An arginine stands out from a strand of the target, a bacterial plasmid stabilization protein, and meets both chains of the starting antibody Fv: VH rests against it, while VL pairs with its charge. The surrounding site mixes exposed leucines with acidic residues.

Target: MSCKVRYTLAAKEDLKRLFTFLAEHDIQAAKHARKTIATSIQLLEQFPFTCRKAVSDSACLRELVISFGGAGYVALFEIEDNETVTVLAVRHQREDDYH

Starting design: VH: EVQLVESGGGLVQPGGSLRLSCAASGFDFGYSYMNWVRQAPGKGLEWVGEILAKYRSYTTHYAESVKGRFTISRDDSKNSLYLQMNSLKTEDTAVYYCARLRPQVVDAIPANVPKDPWGQGTTVTVSS VL: DIVMTQTPLSLSVTPGQPASISCKSSQSVLDDDVEIEVNWVLQKPGQSPQRLIYETSNRDSGVPDRFSGSGSGTDFTLKISRVEAEDVGVYYCMQKYRGTTFGQGTKLEIK

Co-folded model of the target and the binder:
Amino acid sequence: MSCKVRYTLAAKEDLKRLFTFLAEHDIQAAKHARKTIATSIQLLEQFPFTCRKAVSDSACLRELVISFGGAGYVALFEIEDNETVTVLAVRHQREDDYH
Amino acid sequence: EVQLVESGGGLVQPGGSLRLSCAASGFDFGYSYMNWVRQAPGKGLEWVGEILAKYRSYTTHYAESVKGRFTISRDDSKNSLYLQMNSLKTEDTAVYYCARLRPQVVDAIPANVPKDPWGQGTTVTVSS
Amino acid sequence: DIVMTQTPLSLSVTPGQPASISCKSSQSVLDDDVEIEVNWVLQKPGQSPQRLIYETSNRDSGVPDRFSGSGSGTDFTLKISRVEAEDVGVYYCMQKYRGTTFGQGTKLEIK
Repeated sequence: MSCKVRYTLAAKEDLKRLFTFLAEHDIQAAKHARKTIATSIQLLEQFPFTCRKAVSDSACLRELVISFGGAGYVALFEIEDNETVTVLAVRHQREDDYH
Repeated sequence: EVQLVESGGGLVQPGGSLRLSCAASGFDFGYSYMNWVRQAPGKGLEWVGEILAKYRSYTTHYAESVKGRFTISRDDSKNSLYLQMNSLKTEDTAVYYCARLRPQVVDAIPANVPKDPWGQGTTVTVSS
Repeated sequence: DIVMTQTPLSLSVTPGQPASISCKSSQSVLDDDVEIEVNWVLQKPGQSPQRLIYETSNRDSGVPDRFSGSGSGTDFTLKISRVEAEDVGVYYCMQKYRGTTFGQGTKLEIK
């Protein structure tokens, strides 16, 4: 049984922000980063519990680390049940926090 | 057990100030969006404002009726939510609830979504 | 801000009969082509509000299956297939795009 991945509105806005920022510098890198993020998030359909916990005392809040070039991205998500994962936020690895 | 407990309500004169507190337990407060909702006597629910989690930079939003007079803050180390109310008016008389209200998702699919807890409320009376 | 308009504002129902509450939003689509979803909240006499329906049609745990939510675009409906005495209270629709807006409330009474 696989999980369905859904997004908050803010998480979708994060993805647009991250794409736009990188596209201002390198449109081809932005397209590759977007594909890499999408492919990595698809892993949550099968393996959401393999990601690190965002909070040590919560099994449901996790982070997915997404490697890209010399840095990468981090997606914060919540495991809502055995069938559903909700992506709450996405940030660049070098940002202090999500926006 | 999930709990939200408001405190700090009371009687205050127009133009006065009051600070409400909400103590949270039993859920991931630091990752939750927190809200104040009020209900004037005999009236419906009115959203007052929200403060987002740290991962959203503690961003706040307010209803137009309270902008510039009310300030929402939080202290994640104490699992506490606050409402500072200044320049109070008689129309601010209400029961004030704190609540966790989850944001809308883009795909509405069946899930066992955690509940949106509400406190029991604290009463603010603004009168001469 | 998105305005939520409920009808009727008051409803008196014979036990065992159905009830239907309508909620209309002033907008159908949020930024980025996301459609509005509504929650339904019940405030029983002397109690704090509690959520019944989330994301338009999903019942919270412990909510009887006689409650159902539906709708899309700007038109949303809460139905109670057979009203019981415990269902009395005020029903609110609400939306949660960047903030929260409630409908005016619908008071359900037993006649």

All structures and effects on binding here are computed, not measured, and reflect how a structure prediction model judges the interface. Numbering is sequential along each chain. Binder residues carry VH or VL, and unmarked residues are the target's.

## Variant 1: VH R56L and I109D

VH Arg56 forms a salt bridge with Asp14 and hydrogen bonds to the backbones of Ala10, Leu88 and His99. VH Ile109 lies against Lys4 and Arg6. The variant ranks far lower than the start. It has no reliable pose; losing the arginine's polar network plausibly hurts, but the substitutions cannot be separated.

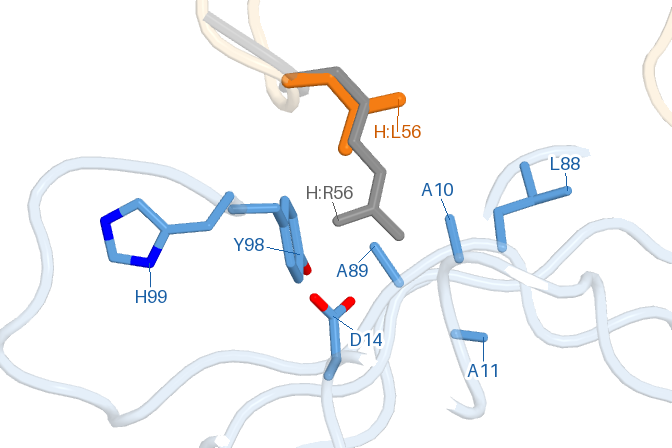
VH R56L laid onto the earlier pose near Ala10, Asp14 and His99, with the old side chain gray, the new one orange and target residues blue. Throughout, dashed lines are the polar contacts of just the one model drawn; only those that persist from model to model count as bonds in the text.

## Variant 2: VH V105L and A111D

In CDR-H3, VH Val105 sits on Arg6, Tyr7 and Thr8, and VH Ala111 touches Thr84. This pair scores far below the start and cannot be placed confidently. Crowding by leucine or a poorly accommodated charge could be responsible.

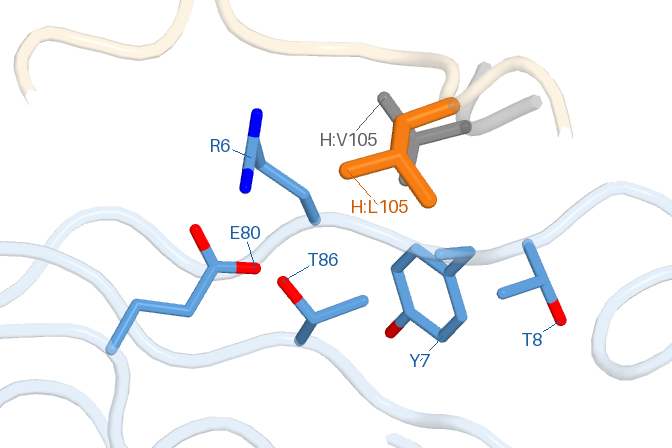
VH V105L beside Arg6, Tyr7 and Thr8.

## Variant 3: VH Y31T

VH Tyr31 covers a hydrophobic patch made of Ala54, Val55, Leu61 and Leu76. Threonine gives a poorer predicted binder than the start. Its pose is uncertain, but so short a side chain probably cannot span the patch.

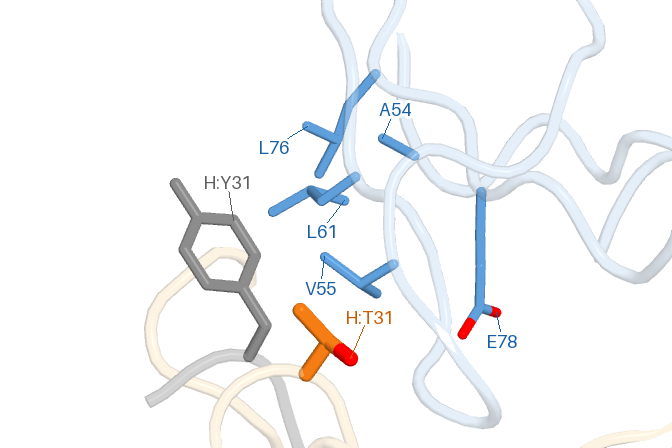
VH Y31T among Ala54, Val55, Leu61 and Leu76.

## Variant 4: VH V105I

Isoleucine adds one carbon where VH Val105 meets Arg6, Tyr7 and Thr8. The variant underperforms the start in silico by a wide margin. No dependable pose emerges. Since isoleucine keeps valine's branching and hydrophobicity, a tight limit on size is the likely explanation.

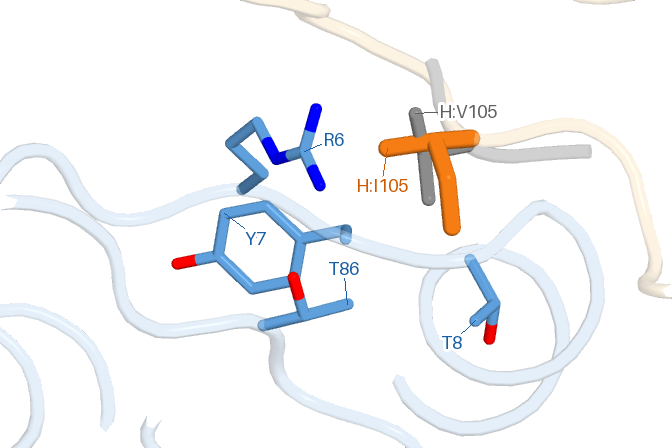
VH V105I near Arg6, Tyr7, Thr8 and Thr86.

## Variant 5: VH V105L and D107E

Leucine again replaces VH Val105 over Arg6 to Thr8, while VH Asp107, which grazes Val5 and Arg6, is lengthened. The result ranks far worse than the start, with its placement unresolved. This fits crowding at VH 105, although the glutamate may contribute.

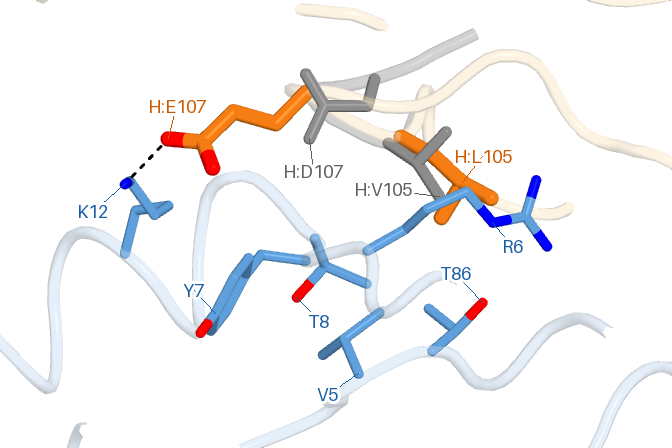
VH V105L and D107E along Val5, Arg6, Tyr7 and Thr8.

## Variant 6: VH D107N

VH Asp107, at the fringe of Val5 and Arg6, becomes a neutral amide of similar shape. This variant scores above the start and becomes the best design so far. VH Asn107 holds no stable target contact, though VH Ala111 now reaches Arg6. The effect may be indirect, through the loop's conformation.

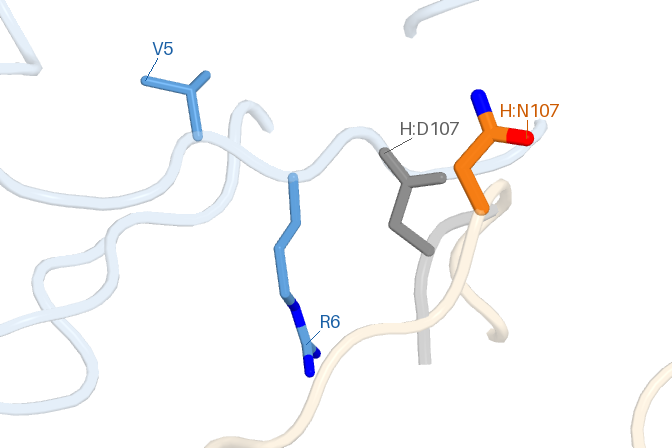
VH D107N near Val5 and Arg6.

## Variant 7: VH D28N and Y55W

VH Asp28 brushes Ser58 and Leu61. VH Tyr55 nestles among Leu76, Leu88, Ala89 and Tyr98, bonding backbone to backbone with Tyr98. The variant ranks far below the best design so far. Tryptophan keeps those neighbours but loses the hydrogen bond, VH Asn28 only skims Val55 and Ser58, and VH Ala111 leaves Arg6. The larger ring may displace the backbone, though it is not tested alone.

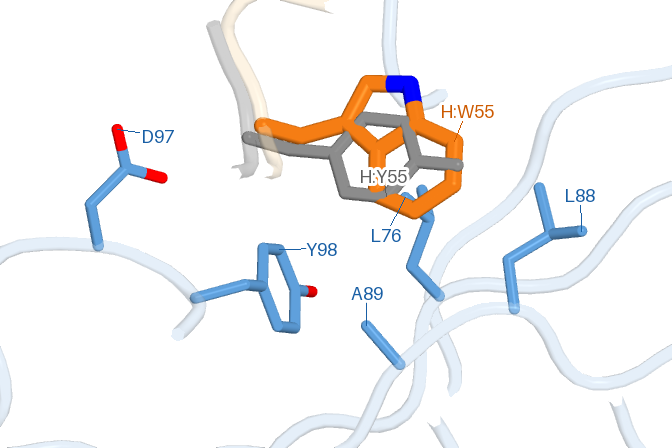
VH Y55W among Leu76, Leu88, Ala89 and Tyr98.

## Variant 8: VH Y31R and I109N

VH Tyr31 rests on Leu61 and Leu76, while VH Ile109 contacts Lys4 and Arg6, with a backbone hydrogen bond to the latter. Replacing both yields a much poorer predicted binder. VH Arg31 turns to pair with Glu78, and VH Asn109 scarcely reaches Arg6. VH Tyr55 loses its Ala89 contact and Tyr98 hydrogen bond, and VH Ala111 leaves Arg6. A new salt bridge apparently cannot repay so much lost packing.

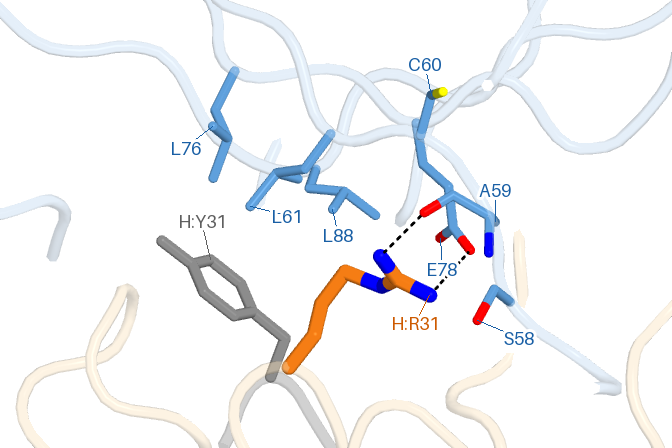
VH Y31R near Leu61, Leu76 and Glu78.

## Variant 9: VH K54H and R102N

VH Lys54 lightly touches Asp97, and VH Arg102 forms salt bridges with Glu78 and Glu80. The variant ranks about level with the best design so far and is not kept. VH His54 stays marginal, and VH Asn102 has no steady partner. Perhaps these bridges return little more than it costs to strip water from their charges.

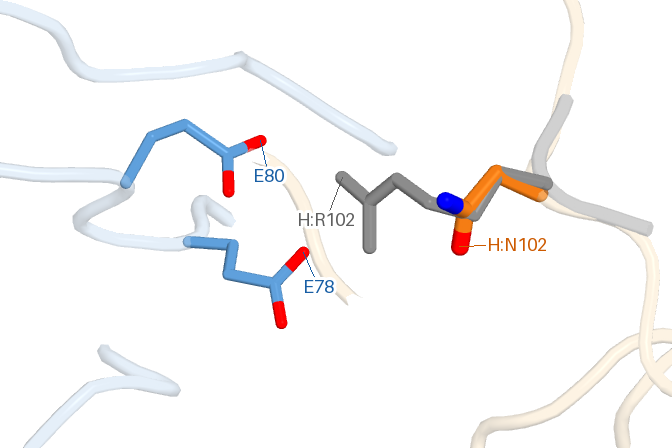
VH R102N near Glu78 and Glu80.

## Variant 10: VH N112K and P114K

VH Asn112 contacts Asp81 and makes a backbone hydrogen bond to it, while VH Pro114 hardly meets Glu80. The variant outperforms the best design so far in silico, and both lysines carry forward. VH Lys112 still lies against Asp81, and VH Lys114 gains a salt bridge with Glu78 and a backbone hydrogen bond to Glu80. Elsewhere, VH Asp28 bonds to Ser58, while VH Ala111 releases Arg6 and VL Val34 releases Leu9. Positive charge probably suits this acidic stretch.

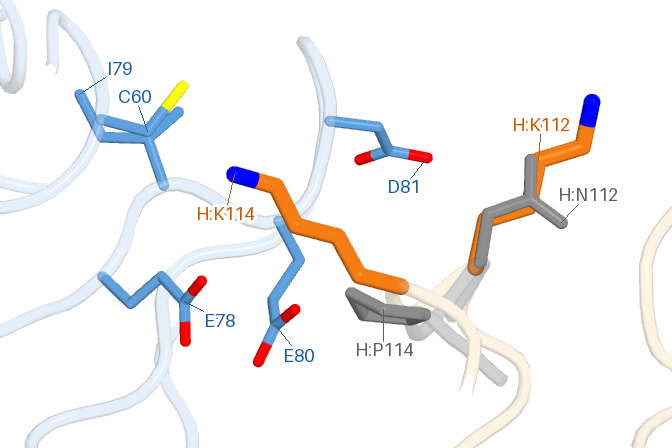
VH N112K and P114K beside Glu78, Glu80 and Asp81.

## Variant 11: VL Y97F

VL Tyr97, which leans on Leu9, loses its hydroxyl. The ranking is essentially unchanged, and tyrosine stays. Phenylalanine makes the same contact, suggesting that the ring suffices.

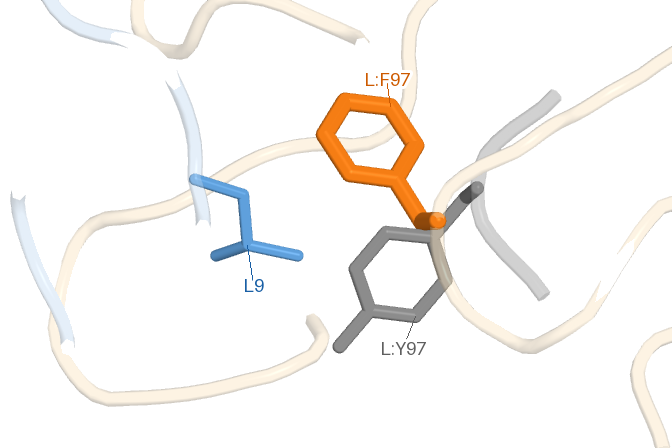
VL Y97F beside Leu9.

## Variant 12: VH I109W and VL E37L

VH Ile109 lies along Lys4 and Arg6, whereas VL Glu37 has no persistent target contact. The pair ranks higher and is carried forward. VH Trp109 covers Lys4 and Thr84, and VL Leu37 remains unengaged. VH Gln104 and VL Val34 close on Leu9, and VH Lys112 gains a backbone hydrogen bond to Asp81, while those from VH Pro110 to Lys4 and VH Lys114 to Glu80 disappear. Broader packing may explain the gain, but neither substitution can claim it alone.

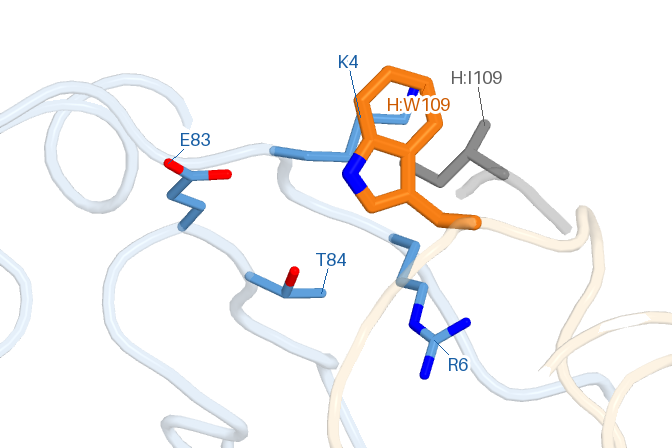
VH I109W near Lys4, Arg6 and Thr84.

## Variant 13: VH Q104P

VH Gln104 touches Leu9, and their backbones share a hydrogen bond. Proline scores about the same as the best design so far and is not adopted. Both interactions survive, while nearby packing is gained at VH Pro103 and VL Leu30 and reduced at VH Val105 and VH Val106. The backbone seems to matter more here than the side chain.

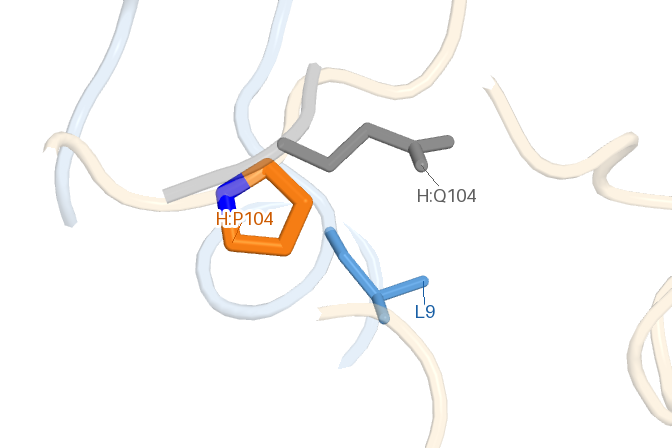
VH Q104P beside Leu9.

## Variant 14: VH Y31W and V106G

VH Tyr31 spans Ala54, Val55, Leu61 and Leu76. VH Val106 contacts Tyr7, Leu9 and Lys12 and pairs with the Tyr7 backbone. This combination ranks lower. Tryptophan retains only Leu61 and Leu76, glycine keeps only the backbone bond, and VH Trp109 slips off Thr84. Thinner packing at either substituted position could account for the drop.

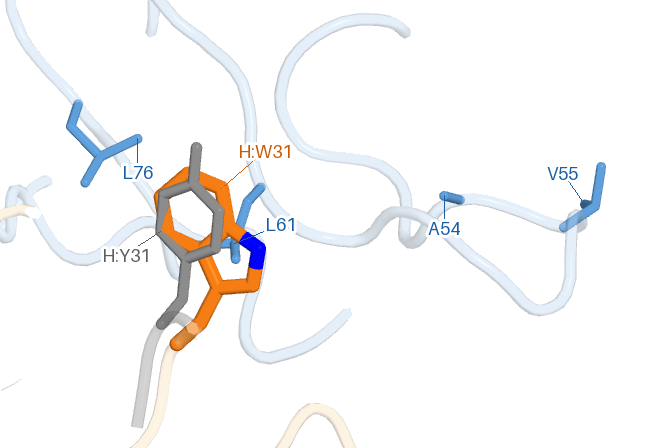
VH Y31W near Ala54, Val55, Leu61 and Leu76.

## Variant 15: VH R56V

VH Arg56 pairs with Asp14, bonds to the Ala10 and Leu88 backbones, and lies against Ala10 and Ala89. Valine underperforms it in silico. The short side chain merely grazes Ala10, and a new contact between VH Pro103 and Thr8 does not compensate. As variant 1 suggests, this position probably needs arginine's reach, charge and hydrogen bond donors.

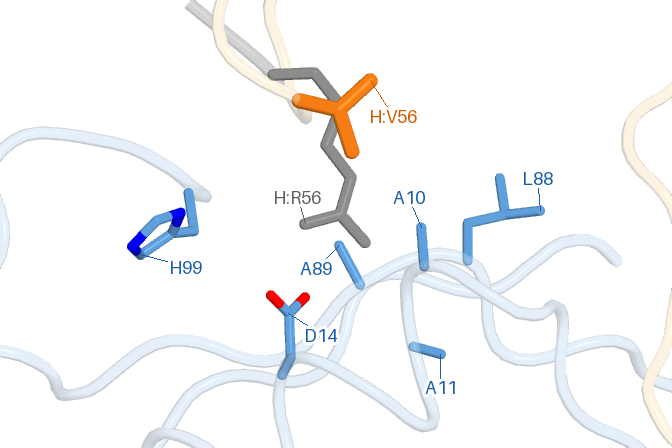
VH R56V near Ala10, Asp14, Leu88 and Ala89.

## Variant 16: VH K114I

VH Lys114 forms a salt bridge with Glu78. With isoleucine there, the variant scores far below the best design so far. The bridge is gone, leaving only a glancing contact with Glu80. This isolated change supports a role for positive charge here.

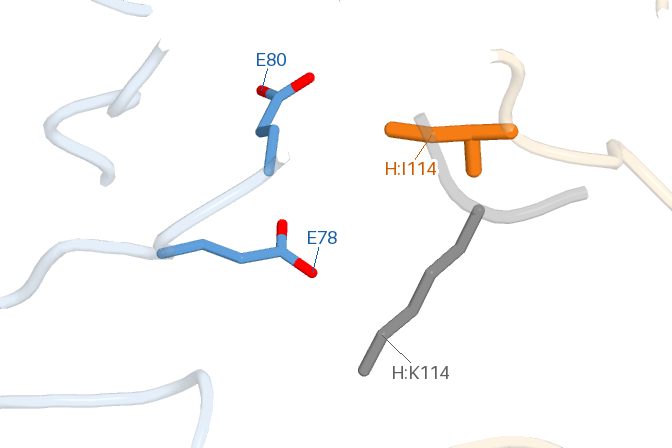
VH K114I near Glu78 and Glu80.

## Variant 17: VH D28L

VH Asp28 makes a hydrogen bond to Ser58 but sits near the similarly charged Asp57. Leucine gives a better predicted binder and is kept. It settles against Val55, Ser58 and Leu61, probably relieving repulsion while extending coverage of the hydrophobic patch.

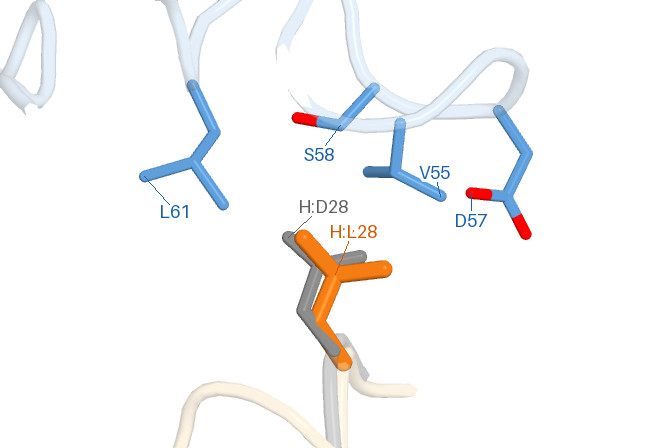
VH D28L among Val55, Asp57, Ser58 and Leu61.

## What this target wants

The best design overall carries VH D28L, D107N, I109W, N112K and P114K with VL E37L. It ranks far higher than the start, and its interface is confidently predicted.

Final design: VH: EVQLVESGGGLVQPGGSLRLSCAASGFLFGYSYMNWVRQAPGKGLEWVGEILAKYRSYTTHYAESVKGRFTISRDDSKNSLYLQMNSLKTEDTAVYYCARLRPQVVNAWPAKVKKDPWGQGTTVTVSS VL: DIVMTQTPLSLSVTPGQPASISCKSSQSVLDDDVEILVNWVLQKPGQSPQRLIYETSNRDSGVPDRFSGSGSGTDFTLKISRVEAEDVGVYYCMQKYRGTTFGQGTKLEIK

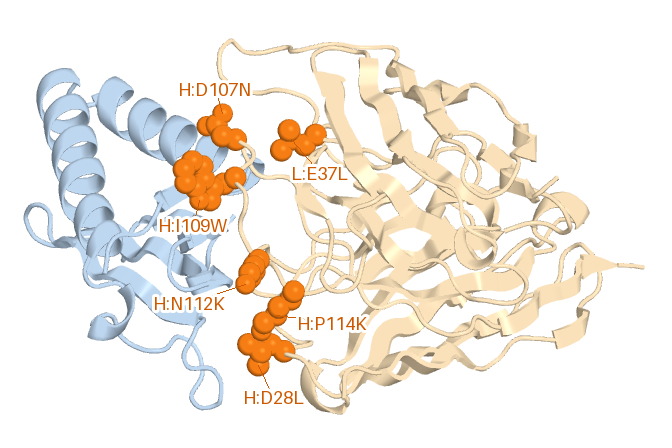
The final complex, with the target pale blue, the binder pale orange and side chains that differ from the start as orange spheres.

The predictions favor an interface carried mainly by VH. Leucine at VH 28 and tyrosine at VH 31 cover the patch around Val55 and Leu61. VH Tyr55 fits against Leu88 and Tyr98, and VH Arg56 engages Asp14 and nearby backbone. Valines at VH 105 and 106 lie along the stretch around Tyr7, with neutral asparagine at VH 107 and a large hydrophobic residue at VH 109. Lysine is favored at VH 114, although its Glu78 bridge is not evident in the final model. Support for VH Lys112, VH Trp109 and VL Leu37 comes only from paired substitutions.

The predictions argue against enlarging VH 105, shrinking VH 31, or putting aliphatic residues at VH 56 or 114. Paired substitutions also caution against tryptophan at VH 55, glycine at VH 106 and small polar residues at VH 109. VH 54, 102 and 104 and VL 97 tolerate the substitutions tried.